# Tuning a helical minibinder against a Fur-family regulator

The target was a ferric uptake regulator of the Fur family from Caldicellulosiruptor, possibly a single domain of it. The binding site covered one face of a target helix, neighbouring hydrophobic strand residues, and loops carrying several glutamates.

Target sequence: MNDINLLKEDLEKRGIKPSLIRIKVYEYLKKHRTHPTAEEVYLNLSKEIPTLSKTSVYNTLSLFVEKGLVQMLTIEENIARFDADTSVHGHFQCKVCCKIYDFLVEKESIQSYLDKNFDVEEIYVYYKGVCPYCKNKSLS

The starting design was a 67-residue minibinder that met this site with two helices.

Starting sequence: PPRSRRLSPRERRRMEDLIGLIEILQAALQRMAEDEAGGSPAAQRRRRRLQAMLRRALRRLRRYMNQ

Predicted complex (target, then binder):
């Protein structure tokens, strides 16, 4: 459900003045949970906004990361992917189809492996392997 | 500096992705430096993460430049 008023509120809570491009980029990230690259965002939104530039998409994503509205994932070391879910959760990447899947993690359970004197600032859980779809395809 | 003649379409895409990552990181870090006095603990953690990501990305770019 993409309520424009809710999108505008999320932007304003982070100190981001709403604009057409900013709303559309944020909406795309929330709707399509595909962990897109900046180019993927640009290519898809340019279908709706013919005058859209790569530069304006990159600037918008940079602003969103700076303000903490979205997070940048680097599960693939050279590629920035973007996720509007900034909560602590896990990501699985299939090495065959390259899709990235979200999964829930128990933060307290993971942190218990460290001495409590460590000041844990960030937790990232990345799995790489073969997803069920690609695994079943190779078995058939 | 001269480019490798063997730069495949996949290698070119990876390098272009890396340059895009660097641009986003640099722009975000520049904005954070300009807003330095207002940084919350969460913003400080994001800044440190982005700095680490930038250092790693720049190291990888140098490897492409040295081919």
């Amino acid at each position: 459900m993409n309520d424009i008023n809710l999108l505008k509120e999320d932007l304003e809570k982070r100190g981001i003045k709403p604009s057409l491009i900013r709303i559309k980029v944020y909406e795309y990230l929330k709707k399509h949970r595909t962990h897109p690259t900046a180019e993927e965002v640009y290519l898809n939104l340019s279908k709706e906004i013919p005058t859209l530039s790569k530069t304006s998409v990159y600037n918008t994503l940079s602003l969103f990361v700076e303000k903490g509205l979205v997070q940048m994932l680097t599960i693939e070391e050279n590629i920035a992917r973007f996720d509007a879910d900034t909560s602590v959760h896990g990501h699985f990447q299939c090495k065959v189809c390259c899709k990235i899947y979200d999964f829930l993690v128990e933060k307290e359970s993971i942190q218990s492996y460290l001495d409590k004197n460590f000041d844990v600032e960030e937790i990232y859980v990345y799995y790489k392997g073969v997803c069920p779809y690609c695994k079943n395809k190779s078995l058939s | 500096p001269p480019r490798s003649r063997r730069l495949s379409p996949r290698e070119r895409r990876r390098m272009e992705d890396l340059i895009g990552l660097i641009e986003i990181l640099q722009a975000a870090l520049q904005r954070m430096a300009e807003d330095e006095a207002g940084g919350s603990p969460a913003a400080q953690r994001r800044r440190r993460r982005l700095q680490a990501m930038l250092r790693r990305a720049l190291r990888r770019l140098r490897r492409y430049m040295n081919q």

All structures and binding outcomes here were computed, and none came from an assay.

In the starting model, binder helix 1 laid Leu21, Ile24 and Leu25 on a patch formed by target Tyr58, Met72, Ala80 and Phe82, then continued past target Ser62 and Glu66. Helix 2 presented arginines to target Glu77, Glu121 and Glu122. Each step mutated the incumbent, meaning the best design up to that point, and was compared with it.

## Helix 1 and the margins of the site

Step 1 introduced R31F, and predicted affinity was lower. Binder Arg31, on helix 1, had rested against target Leu63 and Glu66. With phenylalanine there, the binder could not be placed reliably, so no new contacts could be read. Losing a positive charge beside the glutamate may have mattered in this background. The starting design remained the incumbent.

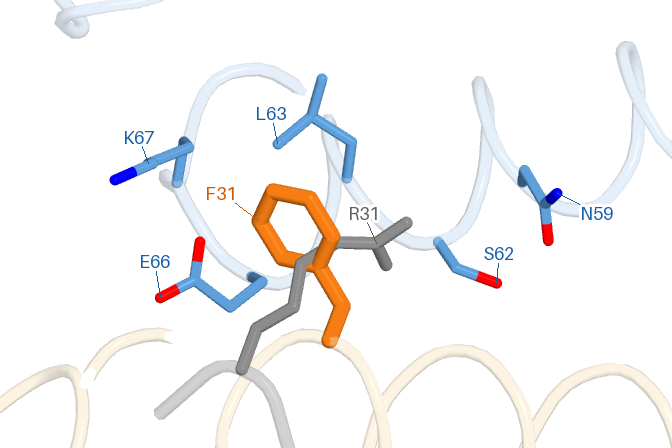
R31F beside target Ser62, Leu63 and Glu66, with the old side chain in gray, the new one in orange and target residues in blue. Throughout, dashed lines are the polar contacts of just the one model drawn; a bond that most other predictions lack is treated as absent in the text.

In step 2, R14A+L58Q left predicted binding about the same. Binder position 14, on helix 1, only grazed target Asn78 as either arginine or alanine, and position 58, on helix 2, had no lasting contact in either form. Both side chains appeared peripheral, and the pair was not kept.

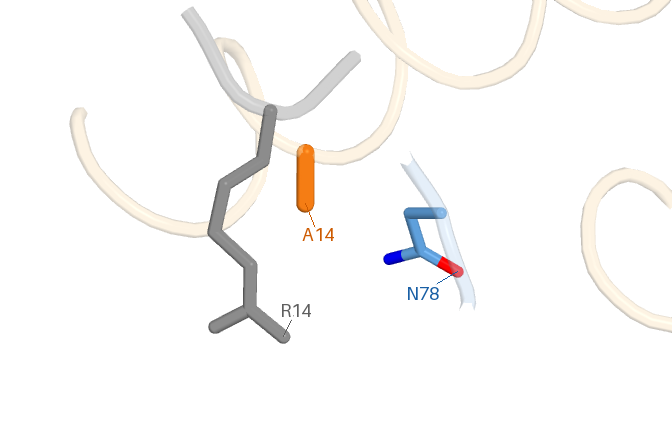
R14A shown with target Asn78.

Step 3, I24H, was predicted to impair binding severely. Binder Ile24 had sat among target Tyr58, Ser62, Met72 and Phe82, with a backbone hydrogen bond to Ser62. The histidine variant had no dependable binding mode and was dropped. A polar ring was probably a poor substitute for an aliphatic side chain on this largely hydrophobic patch.

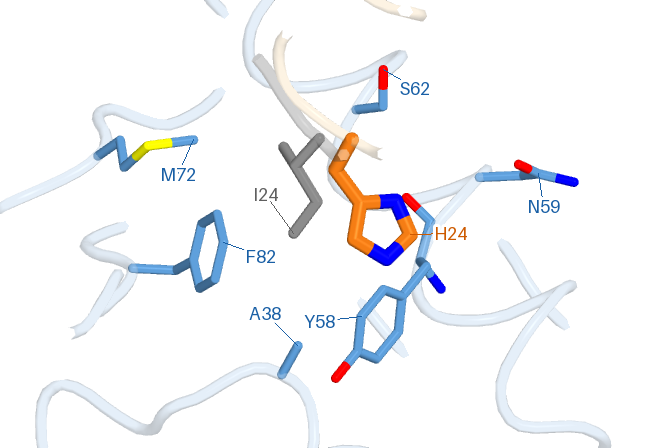
I24H laid onto the earlier design's pose, among target Tyr58, Ser62, Met72 and Phe82.

R56Q, in step 4, was level with the incumbent by the score and was not adopted. Neither arginine nor glutamine at this helix 2 position held a consistent contact with the target, which suggested that this particular charge was dispensable.

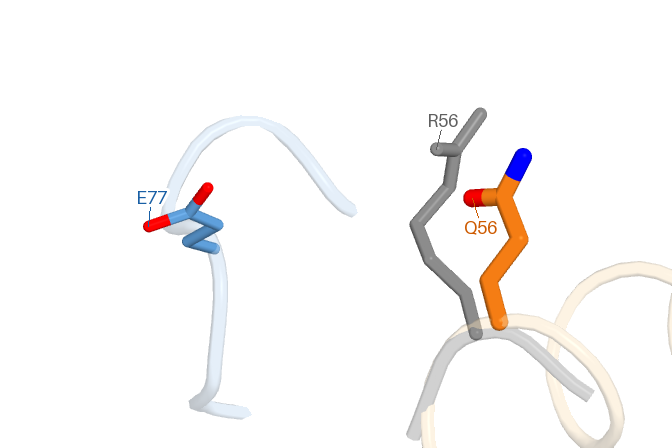
R56Q shown with target Glu77.

Step 5 introduced R14G+A28I, and predicted affinity was much higher. Binder Ala28 had touched target Glu66 and made a backbone hydrogen bond to Ser62, whereas Ile28 packed against target Ser62, Val65 and Glu66. Binder Gly14 formed a backbone hydrogen bond to target Asn78, which the arginine had only brushed. Elsewhere, binder Leu21 reached target Asn78 and binder Arg31 gained a salt bridge to target Glu66, while binder Ile24 lost its bond to target Ser62 and its contact with Met72.

The larger side chain plausibly filled space that alanine had left beside target Val65, although the effects of the two mutations were not separated. Both were carried forward in the new incumbent.

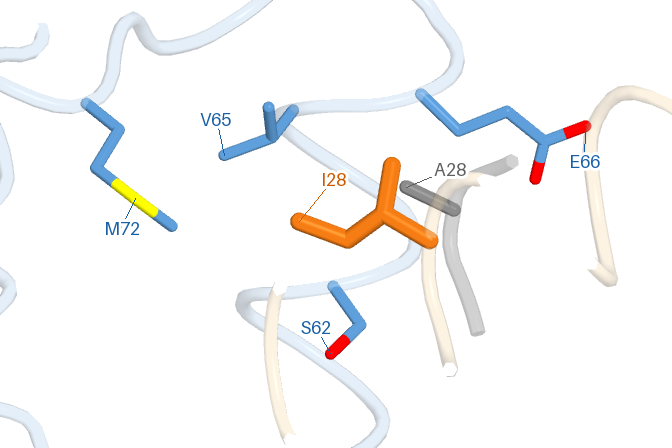
A28I beside target Ser62, Val65, Glu66 and Met72.

## The arginines of helix 2

In step 6, the charge reversal R46E was expected to hurt binding greatly. Binder Arg46 had hydrogen-bonded to the backbone of target Glu66 and leaned on Gly68, despite lying near the target's own Arg14. Glutamate made neither contact and sat close to target Glu122, and binder Leu50 came away from target Val65. Lost bonding and repulsion between the acids probably both contributed. Arg46 stayed.

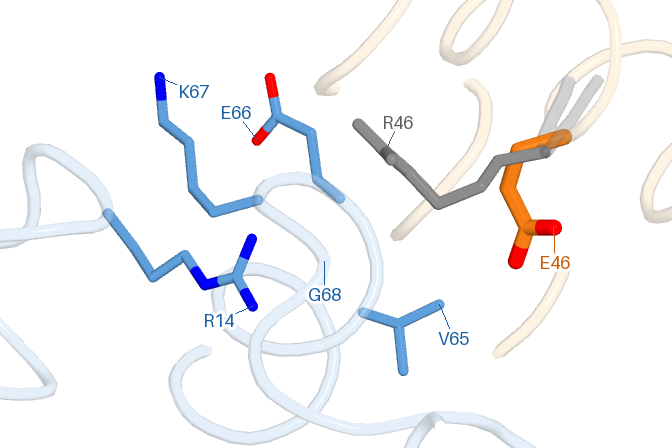
R46E shown with the target's Arg14, Val65, Glu66 and Gly68.

Step 7, R45H, was inferior by the score and was set aside. Binder Arg45 had packed against target Glu121, and histidine hydrogen-bonded to that same residue. Helix 1 also adjusted, gaining contacts with target Ala38, Tyr58 and Met72, while binder Gly14 and Asp17 left target Asn78 and binder Ile28 left target Glu66. A short, mostly neutral histidine may have complemented the acidic loop less well than arginine.

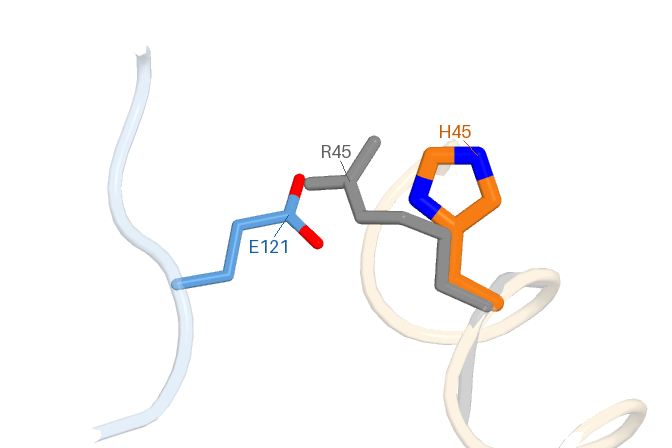
R45H near target Glu121, with the old binder laid onto the new pose.

With R45M+R48V in step 8, predicted affinity was much lower. Binder Met45 scarcely reached target Glu121, and binder Val48 offered nothing in place of the salt bridge from Arg48 to that glutamate. Helix 1 shed the same contacts as in step 7. Removing two positive charges beside an acidic loop was the likely cost, though the share of each was unknown. Both arginines were retained.

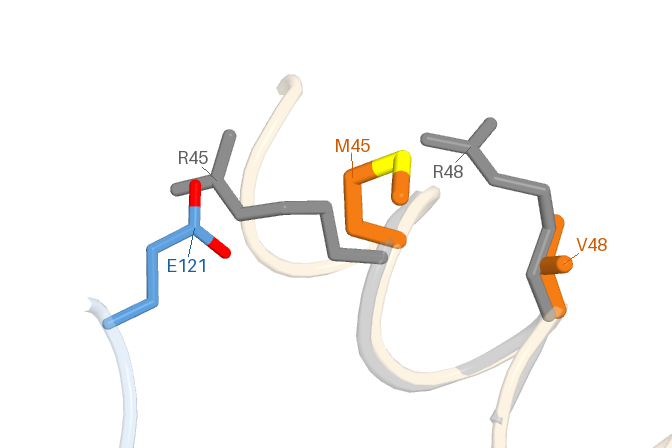
R45M+R48V near target Glu121, with the old binder laid onto the new pose.

Step 9, R45E+R60S, was far inferior to the incumbent by the score. Binder Glu45 no longer engaged target Glu121, as might be expected of two acids. Binder Arg60 had packed against target Glu77 and hydrogen-bonded to its backbone and to Asn78, whereas serine merely skimmed Asn78. Helix 1 contacts shifted too, with binder Glu16 coming near the like charge of target Glu39. The pair seemed to loosen two separate attachments of helix 2, and it was discarded.

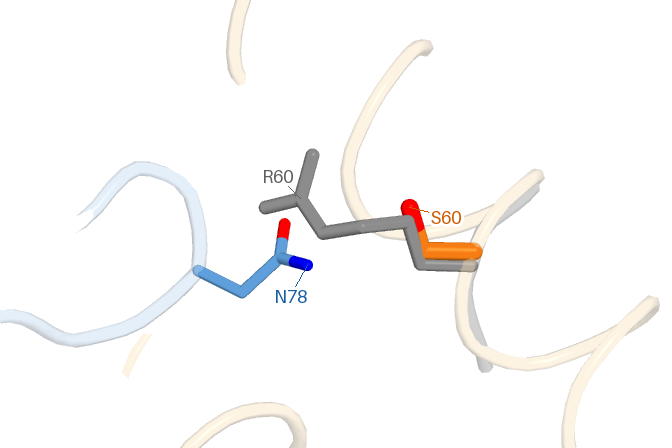
R60S near target Asn78, with the old binder laid onto the new pose.

## The centre of the interface

I24P, in step 10, was predicted to impair binding sharply. The incumbent's Ile24 lay against target Tyr58, but the proline variant gave no trustworthy arrangement of the complex. Proline lacks the amide hydrogen needed for helical hydrogen bonding, so it may have distorted helix 1 as well as removing the isoleucine's packing. The incumbent stood.

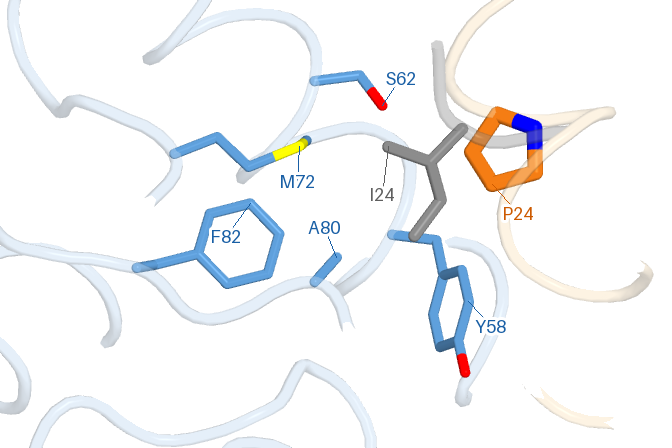
I24P laid onto the earlier design's pose, among target Tyr58, Ser62, Met72 and Phe82.

Step 11 tried D17N+I28A, and predicted affinity was lower. Binder Asn17 kept the aspartate's contact with target Ile79 but not the one with Asn78. Binder Ala28 regained its backbone hydrogen bond to target Ser62 and still touched Glu66, but no longer reached Val65. Backbone bonds also appeared at binder Leu18 and Ile24, while the one at Gly14 disappeared. The result fitted a role for bulk at position 28, although the second mutation prevented a clean assignment. Neither was kept.

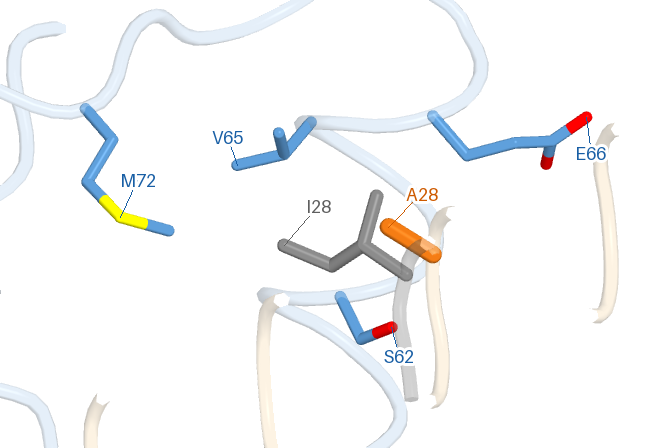
I28A beside target Ser62, Val65, Glu66 and Met72.

In step 12, M53T made no appreciable difference to predicted binding. Binder Met53, on helix 2, had covered target Met72 and Thr74, while threonine made only glancing contact with Thr74. Binder Leu21 picked up target Met72, perhaps compensating, and binder Arg31 lost its salt bridge to target Glu66. The incumbent kept its methionine.

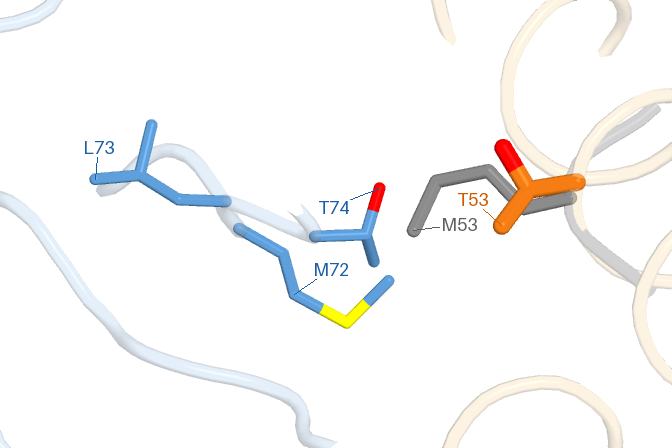
M53T beside target Met72, Leu73 and Thr74.

Step 13 introduced R31F into the incumbent, and predicted affinity was much higher. Binder Arg31 had touched target Leu63 and paired with Glu66. The phenyl ring gave up that salt bridge and lay along target Asn59, Ser62, Leu63 and Glu66. Binder Glu23 reached target Tyr58, binder Ile28 reached target Met72, and binder Ile24 recovered its backbone bond to target Ser62. Binder Gly14 and Asp17 released target Asn78, and binder Leu25 released target Met72.

The same mutation had been expected to hurt in step 1, and the two backgrounds differed only by R14G+A28I. One reading was that Ile28, a helical turn away, seated the helix so that the ring could use this surface. The variant became the incumbent, carrying all three mutations.

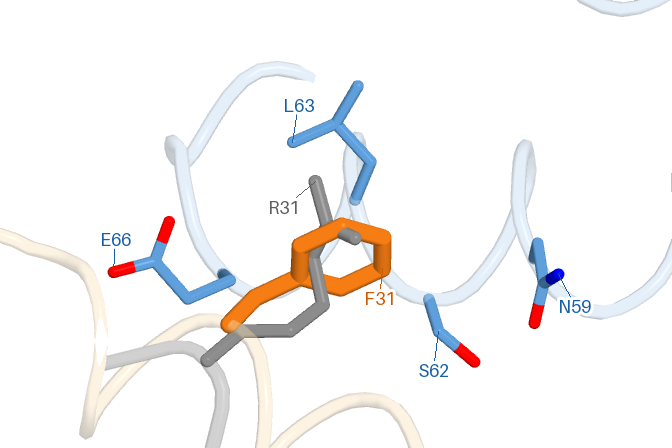
R31F beside target Asn59, Ser62, Leu63 and Glu66.

L18K+I28H, in step 14, was expected to hurt substantially. Binder Lys18 touched target Asn78 as leucine had. Binder His28 stayed against target Ser62, Val65 and Glu66 and even hydrogen-bonded to Glu66, but it lost Met72. Despite some gains elsewhere, binder Phe31 left target Asn59 and binder Ile24 lost its bond to target Ser62. A polar bond may have been a poor exchange for hydrophobic packing, though the lysine could also have contributed. The pair was rejected.

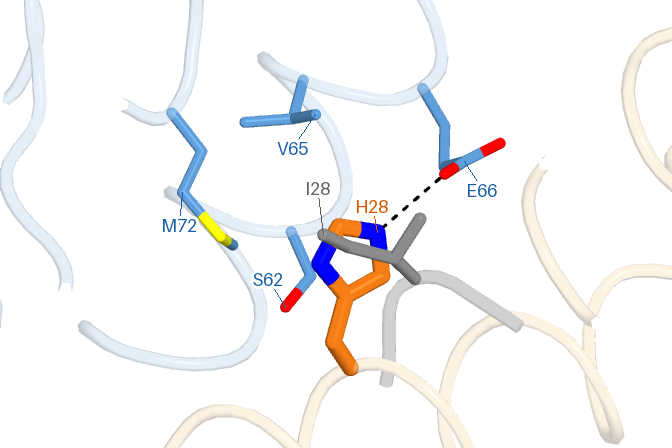
I28H beside target Ser62, Val65, Glu66 and Met72.

## Along helix 1 and the adjoining loop

Step 15, D17G, left predicted affinity essentially unchanged and was not carried forward. Binder Asp17 had rested on target Ile79, near the like charge of Glu39. Glycine only brushed target Asn78 and Ile79, while binder Leu18 gained a backbone-to-backbone hydrogen bond with target Asn78. That bond and the relief of repulsion may have offset the lost packing.

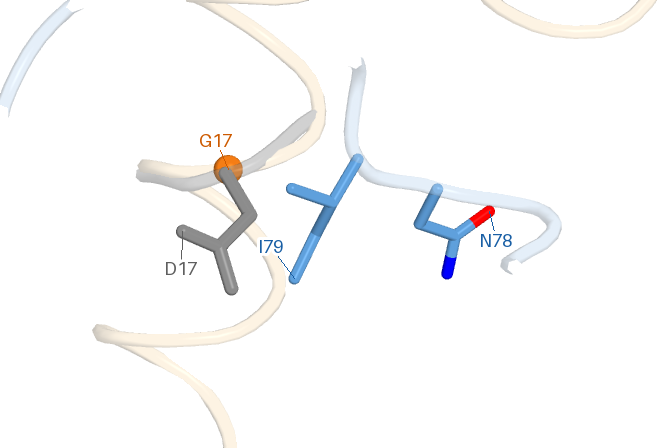
D17G shown with target Asn78 and Ile79.

In step 16, D35H was far inferior by the score. Binder Asp35, in the loop after helix 1, had formed a salt bridge with target Lys67 while lying against the similarly charged Glu66. The histidine variant could not be positioned with confidence and was dropped. The salt bridge, or the aspartate's influence on loop shape, may have outweighed the apparent repulsion.

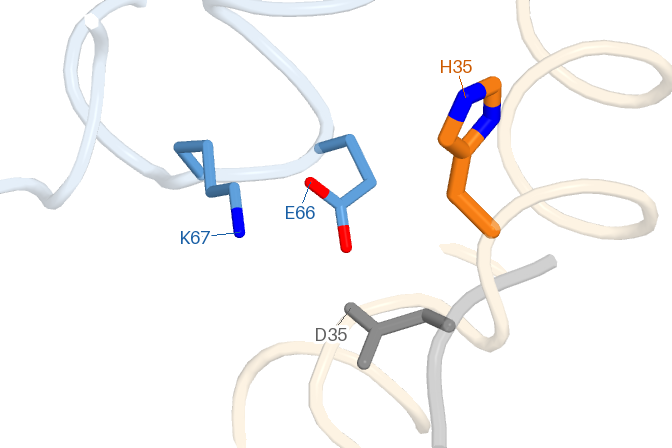
D35H beside target Glu66 and Lys67.

Step 17 made M32P, which was predicted to impair binding greatly. Binder Met32 had packed against target Glu66 from late in helix 1, and the variant yielded no reliable complex. Proline probably disturbed the helix next to binder Phe31, although loss of the methionine contact could not be excluded as the cause. Met32 stayed.

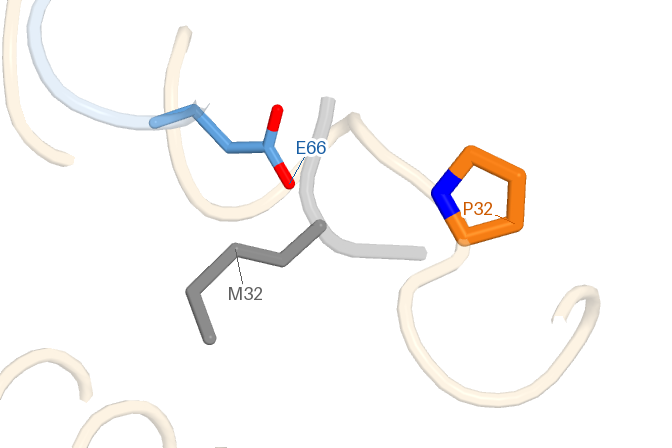
M32P laid onto the earlier design's pose, beside target Glu66.

D17G+G20D, in step 18, roughly tied with the incumbent by the score. Binder Gly20 had hardly met target Tyr58, whereas Asp20 packed against it and formed a hydrogen bond. Binder Gly17 lost target Ile79, and binder Leu18 again bonded to the backbone of target Asn78. The new aspartate lay near target Glu39, as the old one had, so the pair seemed to relocate a repulsion without removing it. The incumbent was unchanged.

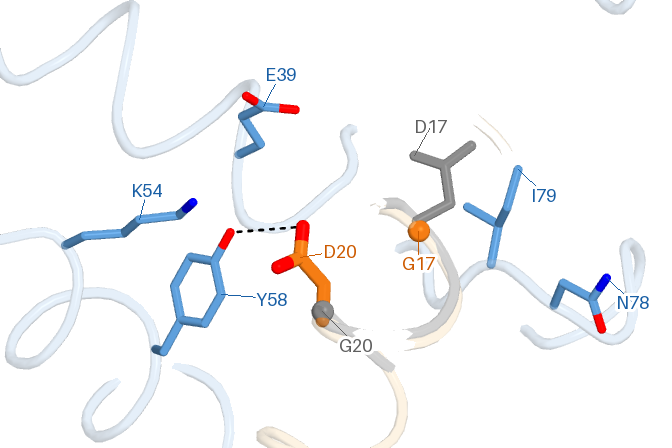
D17G+G20D shown with target Glu39, Tyr58, Asn78 and Ile79.

With I24Y in step 19, predicted affinity was much lower. Binder Ile24 had nestled against target Tyr58 and Phe82, with its backbone bonded to Ser62. No convincing placement emerged for the tyrosine variant, and it was discarded. Together with the histidine and proline results, this suggested that the position needed a compact, nonpolar side chain compatible with a helix.

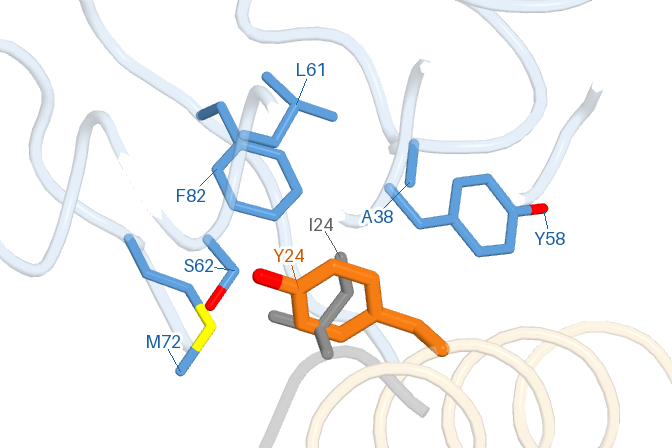
I24Y among target Tyr58, Leu61, Ser62, Met72 and Phe82.

## The interface as a whole

The best design was the incumbent from step 13, R14G+A28I+R31F. It was far superior to the starting design by the score, and its interface was predicted with confidence.

Final sequence: PPRSRRLSPRERRGMEDLIGLIEILQAILQFMAEDEAGGSPAAQRRRRRLQAMLRRALRRLRRYMNQ

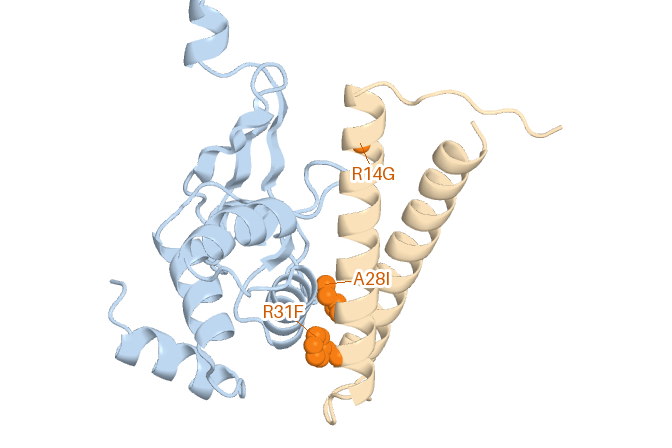
The whole final complex, with the target in pale blue, the binder in pale orange and the side chains that differ from the start as orange spheres.

The predictions favored a hydrophobic stripe along binder helix 1: Ile24 against target Tyr58 and Phe82, Ile28 against target Val65 and Met72, and Phe31 along the target helix from Asn59 to Glu66. The aromatic ring helped only once Gly14 and Ile28 were present, and position 28 was never mutated alone.

Around that stripe, they favored complementary charges and hydrogen bonds. Binder Arg45 faced target Glu121, binder Arg46 bonded to the backbone of target Val65 and Glu66, and binder Asp35 paired with target Lys67. Binder Arg48 and Arg60 also seemed worth keeping, though both were tested only in pairs, and the salt bridge from binder Arg49 to target Glu122 went untested. Binder positions 17, 20, 53, 56 and 58 each accepted a substitution with little predicted effect.

The changes to avoid, by these predictions, were histidine or tyrosine at position 24, probably alanine or histidine at 28, proline in the contacting stretch of helix 1, histidine in place of Asp35, and neutral or acidic replacements for the arginines near target Glu121 and Glu122.